Scientist: The target is a periplasmic heavy metal sensor from a Prevotellaceae bacterium: MSMKTYKRLNWLQRATCAIVIMVAAMAGMYAQPKGERFSPEQFRVHLEGYISHEAGLTASEGKAFFPLFHEMKEKQHKLQDKIFRLKRNGPASNASDKDFATAVLNIKSLEVKKAELEEQYYKKMCKAIPARKVYLAMKAEDRFHRKMLRDFKRRGSRK

The starting design is a minibinder: MTKDEALEKGKALLAEVQAELAESKSTSEKINNYRDAAAYLSMQIYFLSLDMLEDAIEILEKARADVRAEQ

Predicted complex (target, then binder):
Amino acid sequence: MSMKTYKRLNWLQRATCAIVIMVAAMAGMYAQPKGERFSPEQFRVHLEGYISHEAGLTASEGKAFFPLFHEMKEKQHKLQDKIFRLKRNGPASNASDKDFATAVLNIKSLEVKKAELEEQYYKKMCKAIPARKVYLAMKAEDRFHRKMLRDFKRRGSRK
Amino acid sequence: MTKDEALEKGKALLAEVQAELAESKSTSEKINNYRDAAAYLSMQIYFLSLDMLEDAIEILEKARADVRAEQ
């Protein structure tokens, strides 16, 4: 798909394309031979299933919620990448005090933008499905990551 | 370790591990666990699950050690 075509995609198609690109990048980052596998696609399926179950999402509610959820995550990831690069590539040691002030404030401005973005998306989610379910989904995501960690630790202690 | 340090270390470790895994054709249980641990770390970085990064790194380092002990 050319860059011109990519720019004309609607936000849903762009969010879907970003997810596909992320999955493809992860797949290209490690080999996938035959056998039992943990994959980015399986992670996504399990994450969505866990959130849906814990928050009591209907099929139609999931279809409304998850595109917003994933679009938010993509944009937060891009902002965090910018913050990371600014922190890693700070001013030269002999730069002016003004240059250091600009560097600090640019980082803090991006941290604010990341928080505002999250609030903006949670507002959209609360309009798309019952807010009680958005709250439960928010807590379920955190539990999912912890559950997956425990499952990995159990695999390491099989005997 | 700070969350920023864990993120930097996690990205660097993941790049090393993925280069090693790209060269492996093995389907052993330890190699598959190594691939799965790398995928888990990759997902925690993507979701910015910063509180999970130290543990994810530790799991991946142990999986790498297990594979290297077989070689």
């Amino acid at each position: 798909m050319s860059m011109k075509t990519y720019k004309r995609l609607n936000w849903l198609q762009r969010a879907t394309c970003a997810i596909v690109i992320m999955v493809a990048a992860m797949a290209g980052m490690y080999a996938q031979p035959k056998g039992e596998r943990f994959s980015p696609e399986q992670f996504r399926v399990h994450l969505e299933g866990y959130i849906s179950h814990e928050a009591g999402l209907t099929a139609s509610e999931g279809k409304a919620f998850f595109p917003l959820f994933h679009e938010m995550k993509e944009k937060q990831h891009k902002l965090q990448d910018k913050i990371f690069r600014l922190k890693r590539n700070g001013p030269a040691s002999n730069a002016s005090d003004k240059d250091f002030a600009t560097a600090v404030l640019n980082i803090k401005s991006l941290e604010v933008k990341k928080a505002e973005l999250e609030e903006q998306y949670y507002k959209k989610m609360c309009k798309a499905i019952p807010a009680r379910k958005v709250y439960l989904a928010m807590k379920a995501e955190d539990r999912f990551h912890r559950k997956m960690l425990r499952d990995f630790k159990r695999r390491g202690s099989r005997k | 370790m700070t969350k920023d340090e864990a993120l930097e270390k996690g990205k660097a470790l993941l790049a090393e591990v993925q280069a090693e895994l790209a060269e492996s054709k093995s389907t052993s249980e330890k190699i598959n666990n190594y691939r799965d641990a790398a995928a888990y770390l990759s997902m925690q970085i993507y979701f910015l699950s910063l509180d999970m990064l130290e543990d994810a790194i530790e799991i991946l380092e142990k999986a790498r050690a297990d594979v290297r002990a077989e070689q």

How does it sit?

Colleague: Its second helix lies against target Phe38, Phe43, His145 and Phe152. The first reaches target Asp81, Phe84 and Lys87, and the third covers target Leu149. All structures and binding outcomes here are computed, not measured.

Scientist: One candidate has aspartate in place of binder Tyr40, which touches target Phe38, Met148, Leu149 and Phe152, and glutamate in place of Asp55, which touches target Leu149. Is binding predicted to strengthen or weaken?

Colleague: To weaken sharply, with no reliable pose. A small charged group probably suits that hydrophobic patch poorly, though the edits aren't tested separately.

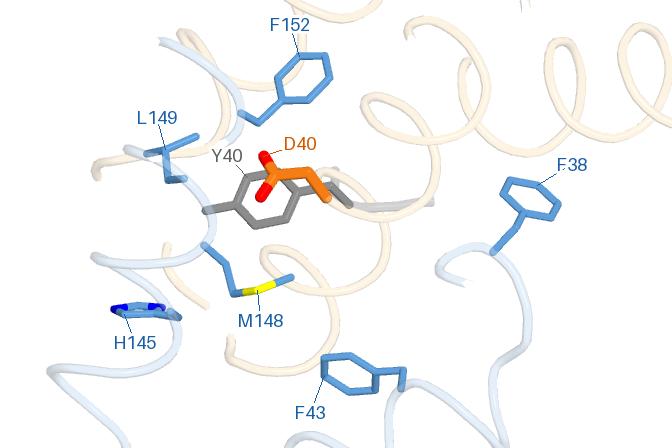
Aspartate (orange) in place of Tyr40 (gray), with target residues in blue, including Phe38, Met148, Leu149 and Phe152. Only one of the repeated predictions is pictured each time, with dashes for its possible hydrogen bonds; the discussion ignores those that don't recur across predictions.

Scientist: Is threonine in place of Ser24, a loop residue without steady contact, tolerated alongside glutamate in place of Gln44, which hydrogen-bonds to target His145?

Colleague: Yes, predicted affinity even improves, making this the reference for further edits. Thr24 makes no steady contact, Glu44 keeps the bond, and the pose shifts. A carboxylate may suit the histidine better, but either edit could be responsible.

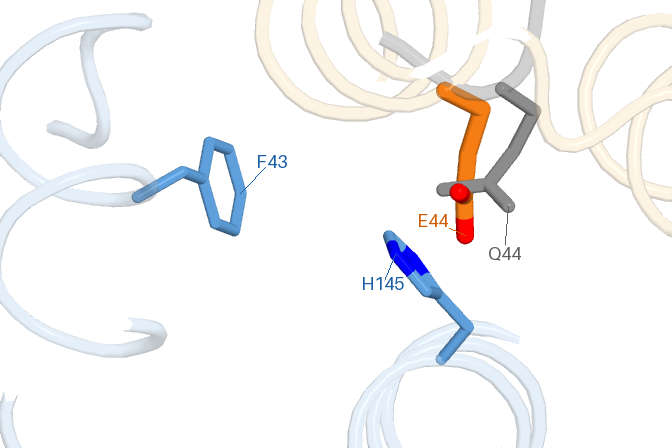
Glutamate in place of Gln44, with target Phe43 and His145.

Scientist: Take aspartate in place of Ala12, on the first helix without a partner, and glutamine in place of Met43, which touches target Phe43, His145 and Met148. Would you expect a destabilised complex?

Colleague: No, it is likely much stabilised, and becomes the reference. In a shifted pose, Asp12 forms a salt bridge with target Arg88, while Gln43 meets target Phe38, Pro40 and Phe43. Both the charge pairing and the repacking could help.

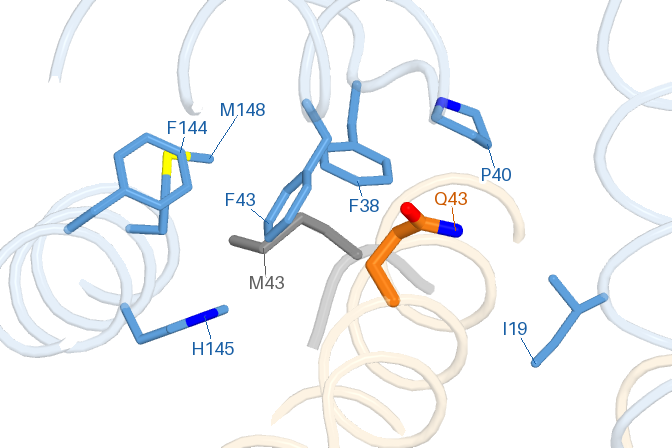
Glutamine in place of Met43, with target residues including Phe38, Pro40 and Phe43.

Scientist: Does tryptophan in place of Asn32, which touches target Arg37, sacrifice strength when paired with lysine in place of Tyr40, in the hydrophobic patch?

Colleague: Yes, predicted strength drops heavily, and no convincing pose emerges. Both charges at position 40 accompany large losses, suggesting the patch favors a ring, although each comes with another edit.

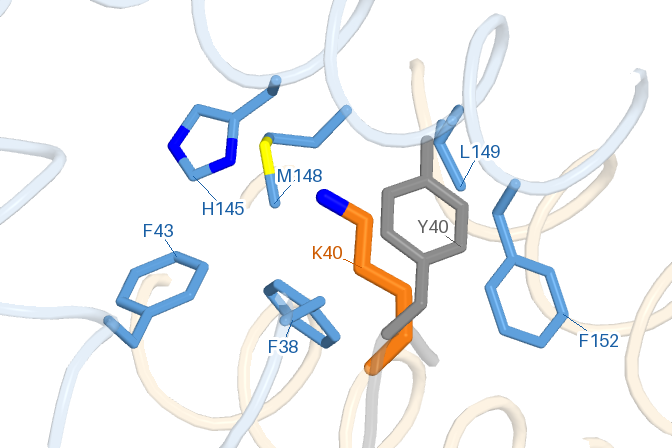
Lysine in place of Tyr40, with target residues including Phe38, Phe43 and Phe152.

Scientist: Suppose we had tyrosine in place of Gln18, now without steady contact, and glutamate in place of Asn33, which hydrogen-bonds to target Lys159. Would this be a poorer binder?

Colleague: Yes, far poorer in the prediction, with its placement uncertain. The contacts don't explain it, since glutamate could in principle pair with that lysine.

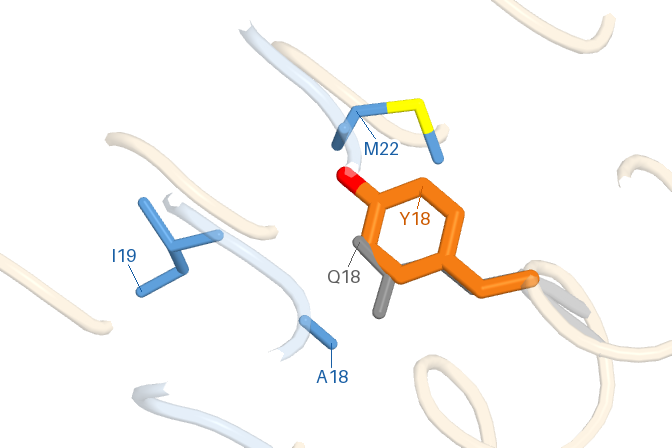
Tyrosine in place of Gln18, overlaid on the earlier pose near target Ala18, Ile19 and Met22.

Scientist: Identify the impact of glutamate in place of Asp12, the partner of target Arg88, with aspartate in place of Thr27, a loop residue lacking contacts.

Colleague: Predicted strength decreases greatly. Neither new residue holds a contact, the pose moves, and binder Asp36 loses its bridge to target Arg37. Glutamate keeps the charge, but its extra length may misplace it.

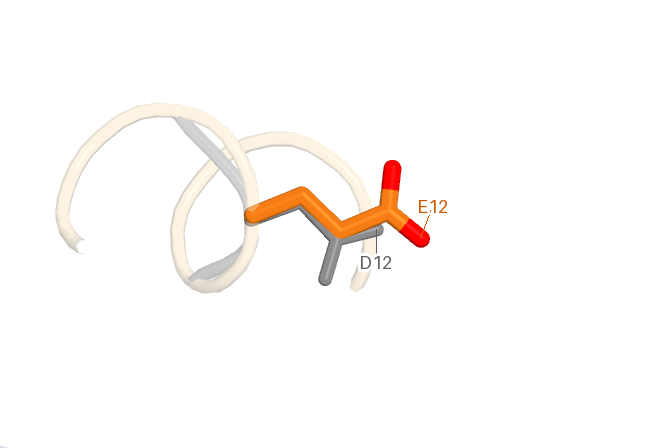
Glutamate in place of Asp12, with the old binder overlaid on the new pose and no target residue close enough to draw.

Scientist: Another candidate pairs tyrosine in place of the unengaged Gln18 with leucine in place of Ser49, a loop residue hydrogen-bonded to target His145. Is predicted binding stronger or weaker?

Colleague: Much weaker, without a dependable pose. Leucine's side chain cannot hydrogen-bond, but Tyr18 also appears in an earlier large loss, so the cause is unclear.

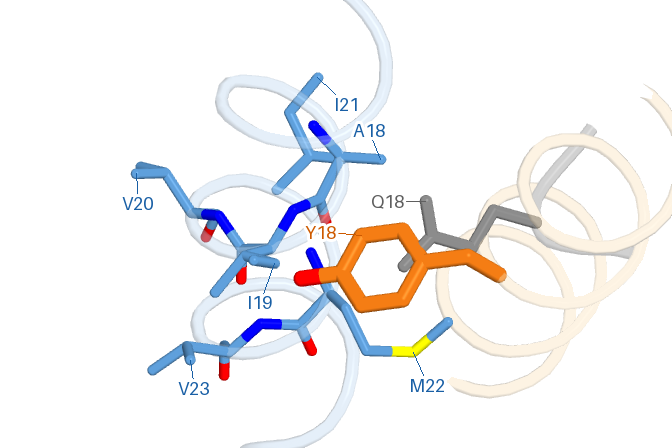
Tyrosine in place of Gln18, overlaid on the earlier pose beside target Ala18 through Val23.

Scientist: Is threonine in place of Lys11, which bridges to target Asp81 and touches Phe84, tolerated with tryptophan in place of Arg35, which grazes target Arg37?

Colleague: No, much predicted affinity is lost, and the pose is unresolved. Threonine lacks lysine's reach and charge, though tryptophan's bulk could also interfere.

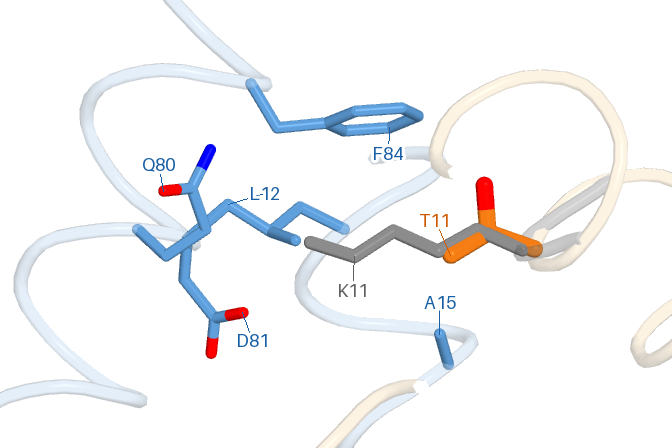
Threonine in place of Lys11, overlaid on the earlier pose near target Gln80, Asp81 and Phe84.

Scientist: Would you expect alanine in place of Asp12, which pairs with target Arg88, and aspartate in place of Ser49, which bonds to target His145, to destabilise the complex?

Colleague: Yes, it is likely greatly destabilised. Asp49 keeps the histidine bond, but Ala12 contacts nothing steadily. The missing salt bridge is a plausible cause, though the new charge at 49 may cost something too.

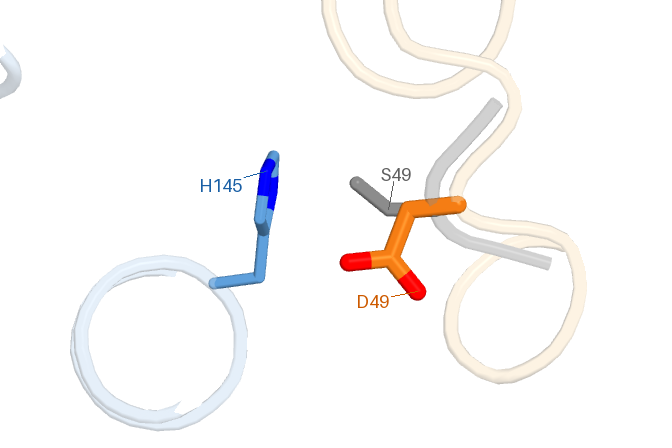
Aspartate in place of Ser49, with target His145.

Scientist: Does glutamine in place of Asp4, which bridges to target Lys87, sacrifice strength together with leucine in place of Ser49, the partner of target His145?

Colleague: Yes, a great deal in the prediction, and no trustworthy pose remains. Glutamine cannot form the salt bridge, and every replacement of Ser49 accompanies a large loss, hinting that this loop prefers a small, neutral polar residue.

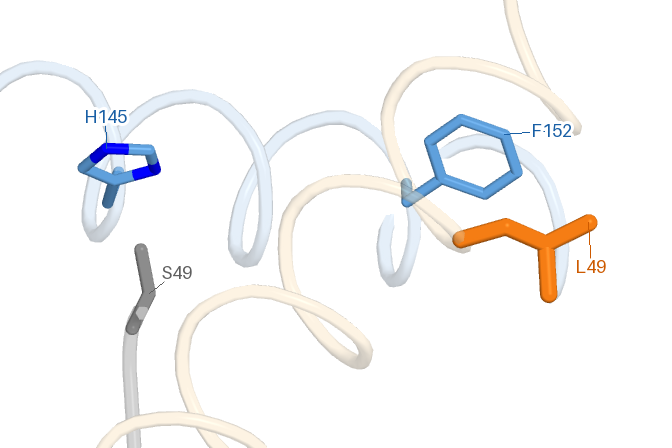
Leucine in place of Ser49, overlaid on the earlier pose near target His145 and Phe152.

Scientist: Suppose we had glutamine in place of Lys11, against target Asp81 and Phe84, and leucine in place of Ala38, on the second helix without target contact. A poorer binder?

Colleague: Yes, predicted to be far poorer. The pose changes: Gln11 bonds to the backbone of target Phe38, Leu38 finds no partner, and binder Asp4 loses target Lys87. Lysine may help position the first helix, or the larger leucine may disturb the fold.

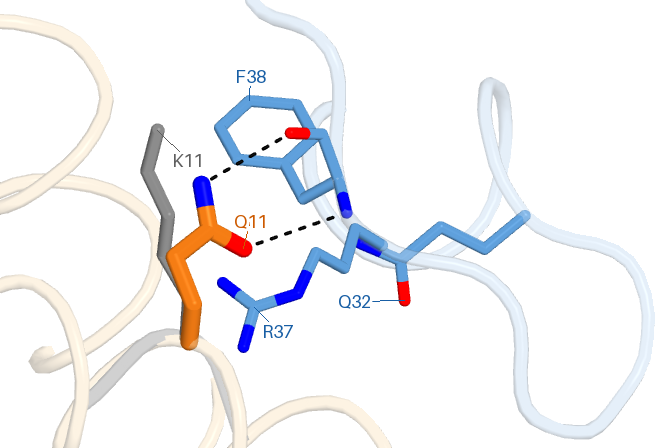
Glutamine in place of Lys11, with the old binder overlaid on the new pose near target Gln32, Arg37 and Phe38.

Scientist: Identify the impact of lysine in place of Glu29, which brushes target Lys159, and tyrosine in place of Phe47, which touches target Phe43, Leu47, Lys73 and His145.

Colleague: Predicted strength is essentially unaffected, so the reference stands. Lys29 has no steady partner. Tyr47 keeps those contacts and adds a backbone hydrogen bond to target Lys73, so either ring seems to fit.

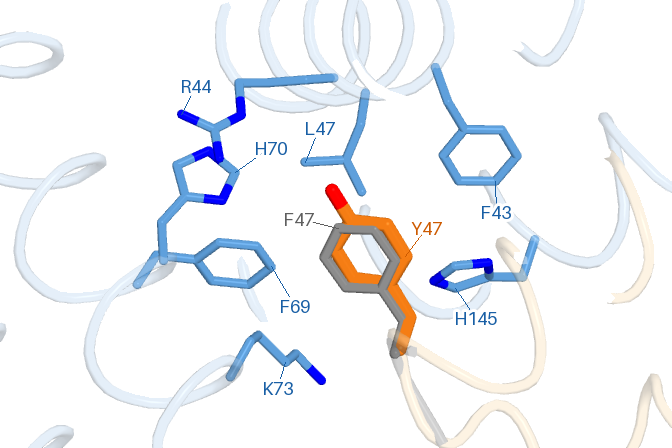
Tyrosine in place of Phe47, with target residues including Phe43, Leu47, Lys73 and His145.

Scientist: Consider glutamate in place of Asp12, paired with target Arg88, and arginine in place of Ser42, unengaged on the second helix. Is binding predicted to strengthen or weaken?

Colleague: To weaken. Arg42 touches target Tyr30 and bridges to target Glu36, but Glu12 again misses the arginine, and the shifted binder loses contacts with target Phe38. Those losses apparently outweigh the gains.

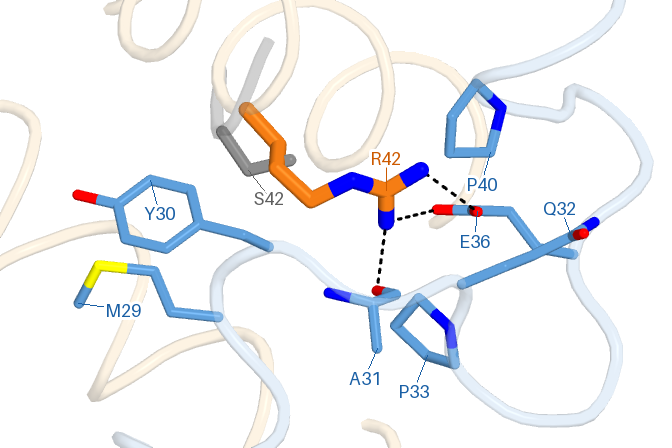
Arginine in place of Ser42, with target residues including Tyr30 and Glu36.

Scientist: Is leucine in place of Glu20, a first-helix residue with no steady target contact, tolerated?

Colleague: Yes, predicted affinity improves, and this becomes the reference. Leu20 makes no steady contact either, but the pose shifts: binder Glu8 bridges to target Arg88 and binder Lys30 bonds to the backbone of target Arg158, while binder Lys11 loses target Asp81. The effect seems indirect, perhaps through the binder's own helix packing.

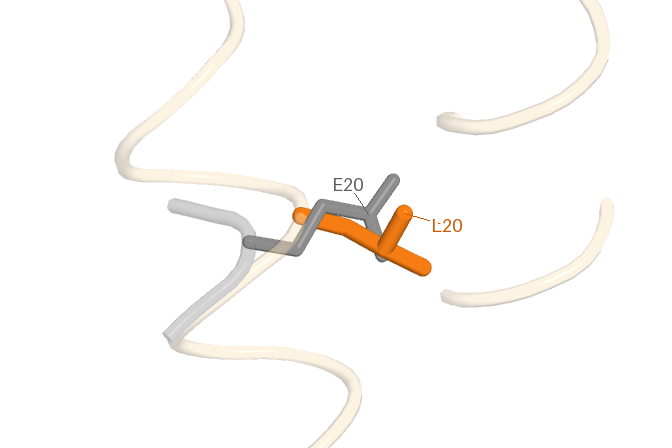
Leucine in place of Glu20, with the old binder overlaid on the new pose and no target residue close enough to draw.

Scientist: Would you expect glutamine in place of Met52, which rests on target His145, Arg146 and Leu149 from the third helix, to destabilise the complex?

Colleague: No, stability likely stays about the same, and the edit isn't kept. Gln52 still touches target Arg146 and Leu149 and hydrogen-bonds to target Asp142. Polar bonding may compensate for lost packing.

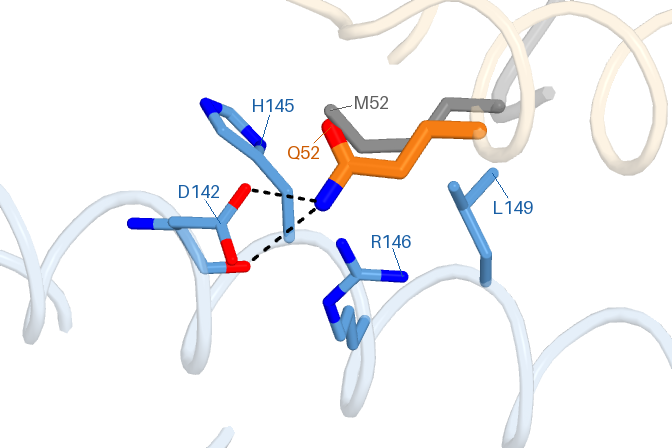
Glutamine in place of Met52, with target Asp142, His145, Arg146 and Leu149.

Scientist: Take tyrosine in place of Leu7, which touches target Phe84, and serine in place of Tyr46, which touches target His77, Gln80, Asp81 and Phe84. Is strength sacrificed?

Colleague: No, predicted strength is preserved, and the reference stays. Ser46 retains only target Gln80, while Tyr7 covers target Gln80 and Phe84. One ring may stand in for the other.

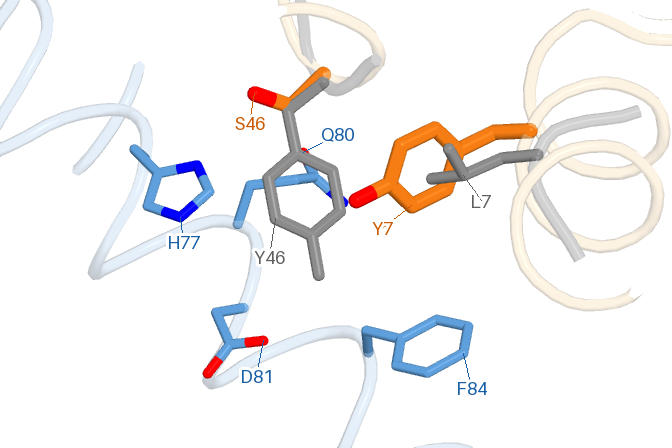
Serine in place of Tyr46 and tyrosine in place of Leu7, with target His77, Gln80, Asp81 and Phe84.

Scientist: Which design comes out best?

Colleague: The one carrying Asp12, Leu20, Thr24, Gln43 and Glu44, predicted to bind far better than the start: MTKDEALEKGKDLLAEVQALLAETKSTSEKINNYRDAAAYLSQEIYFLSLDMLEDAIEILEKARADVRAEQ

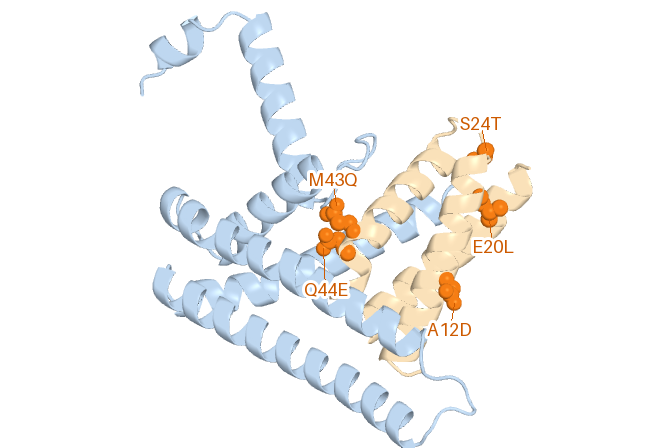
The final complex, target pale blue and binder pale orange, with side chains that differ from the start as orange spheres.

Scientist: What does this target want from a binder?

Colleague: The predictions favor an aromatic residue at binder position 40, against target Phe38, Phe43, Met148, Leu149 and Phe152, and another at 47, near target Lys73. They favor acids facing the target's basic residues: binder Asp4 at Lys87, Glu8 and Asp12 at Arg88, and Asp36 at Arg37. The best design also puts binder Glu44 against target His145, Gln43 against target Pro40, and leucine at 20, outside the interface. Position 52 accepts methionine or glutamine.

They disfavor charge at 40, lengthening or removing the acid at 12, tyrosine at 18, and replacing Lys11 or Ser49, though all these cautions rest on paired edits.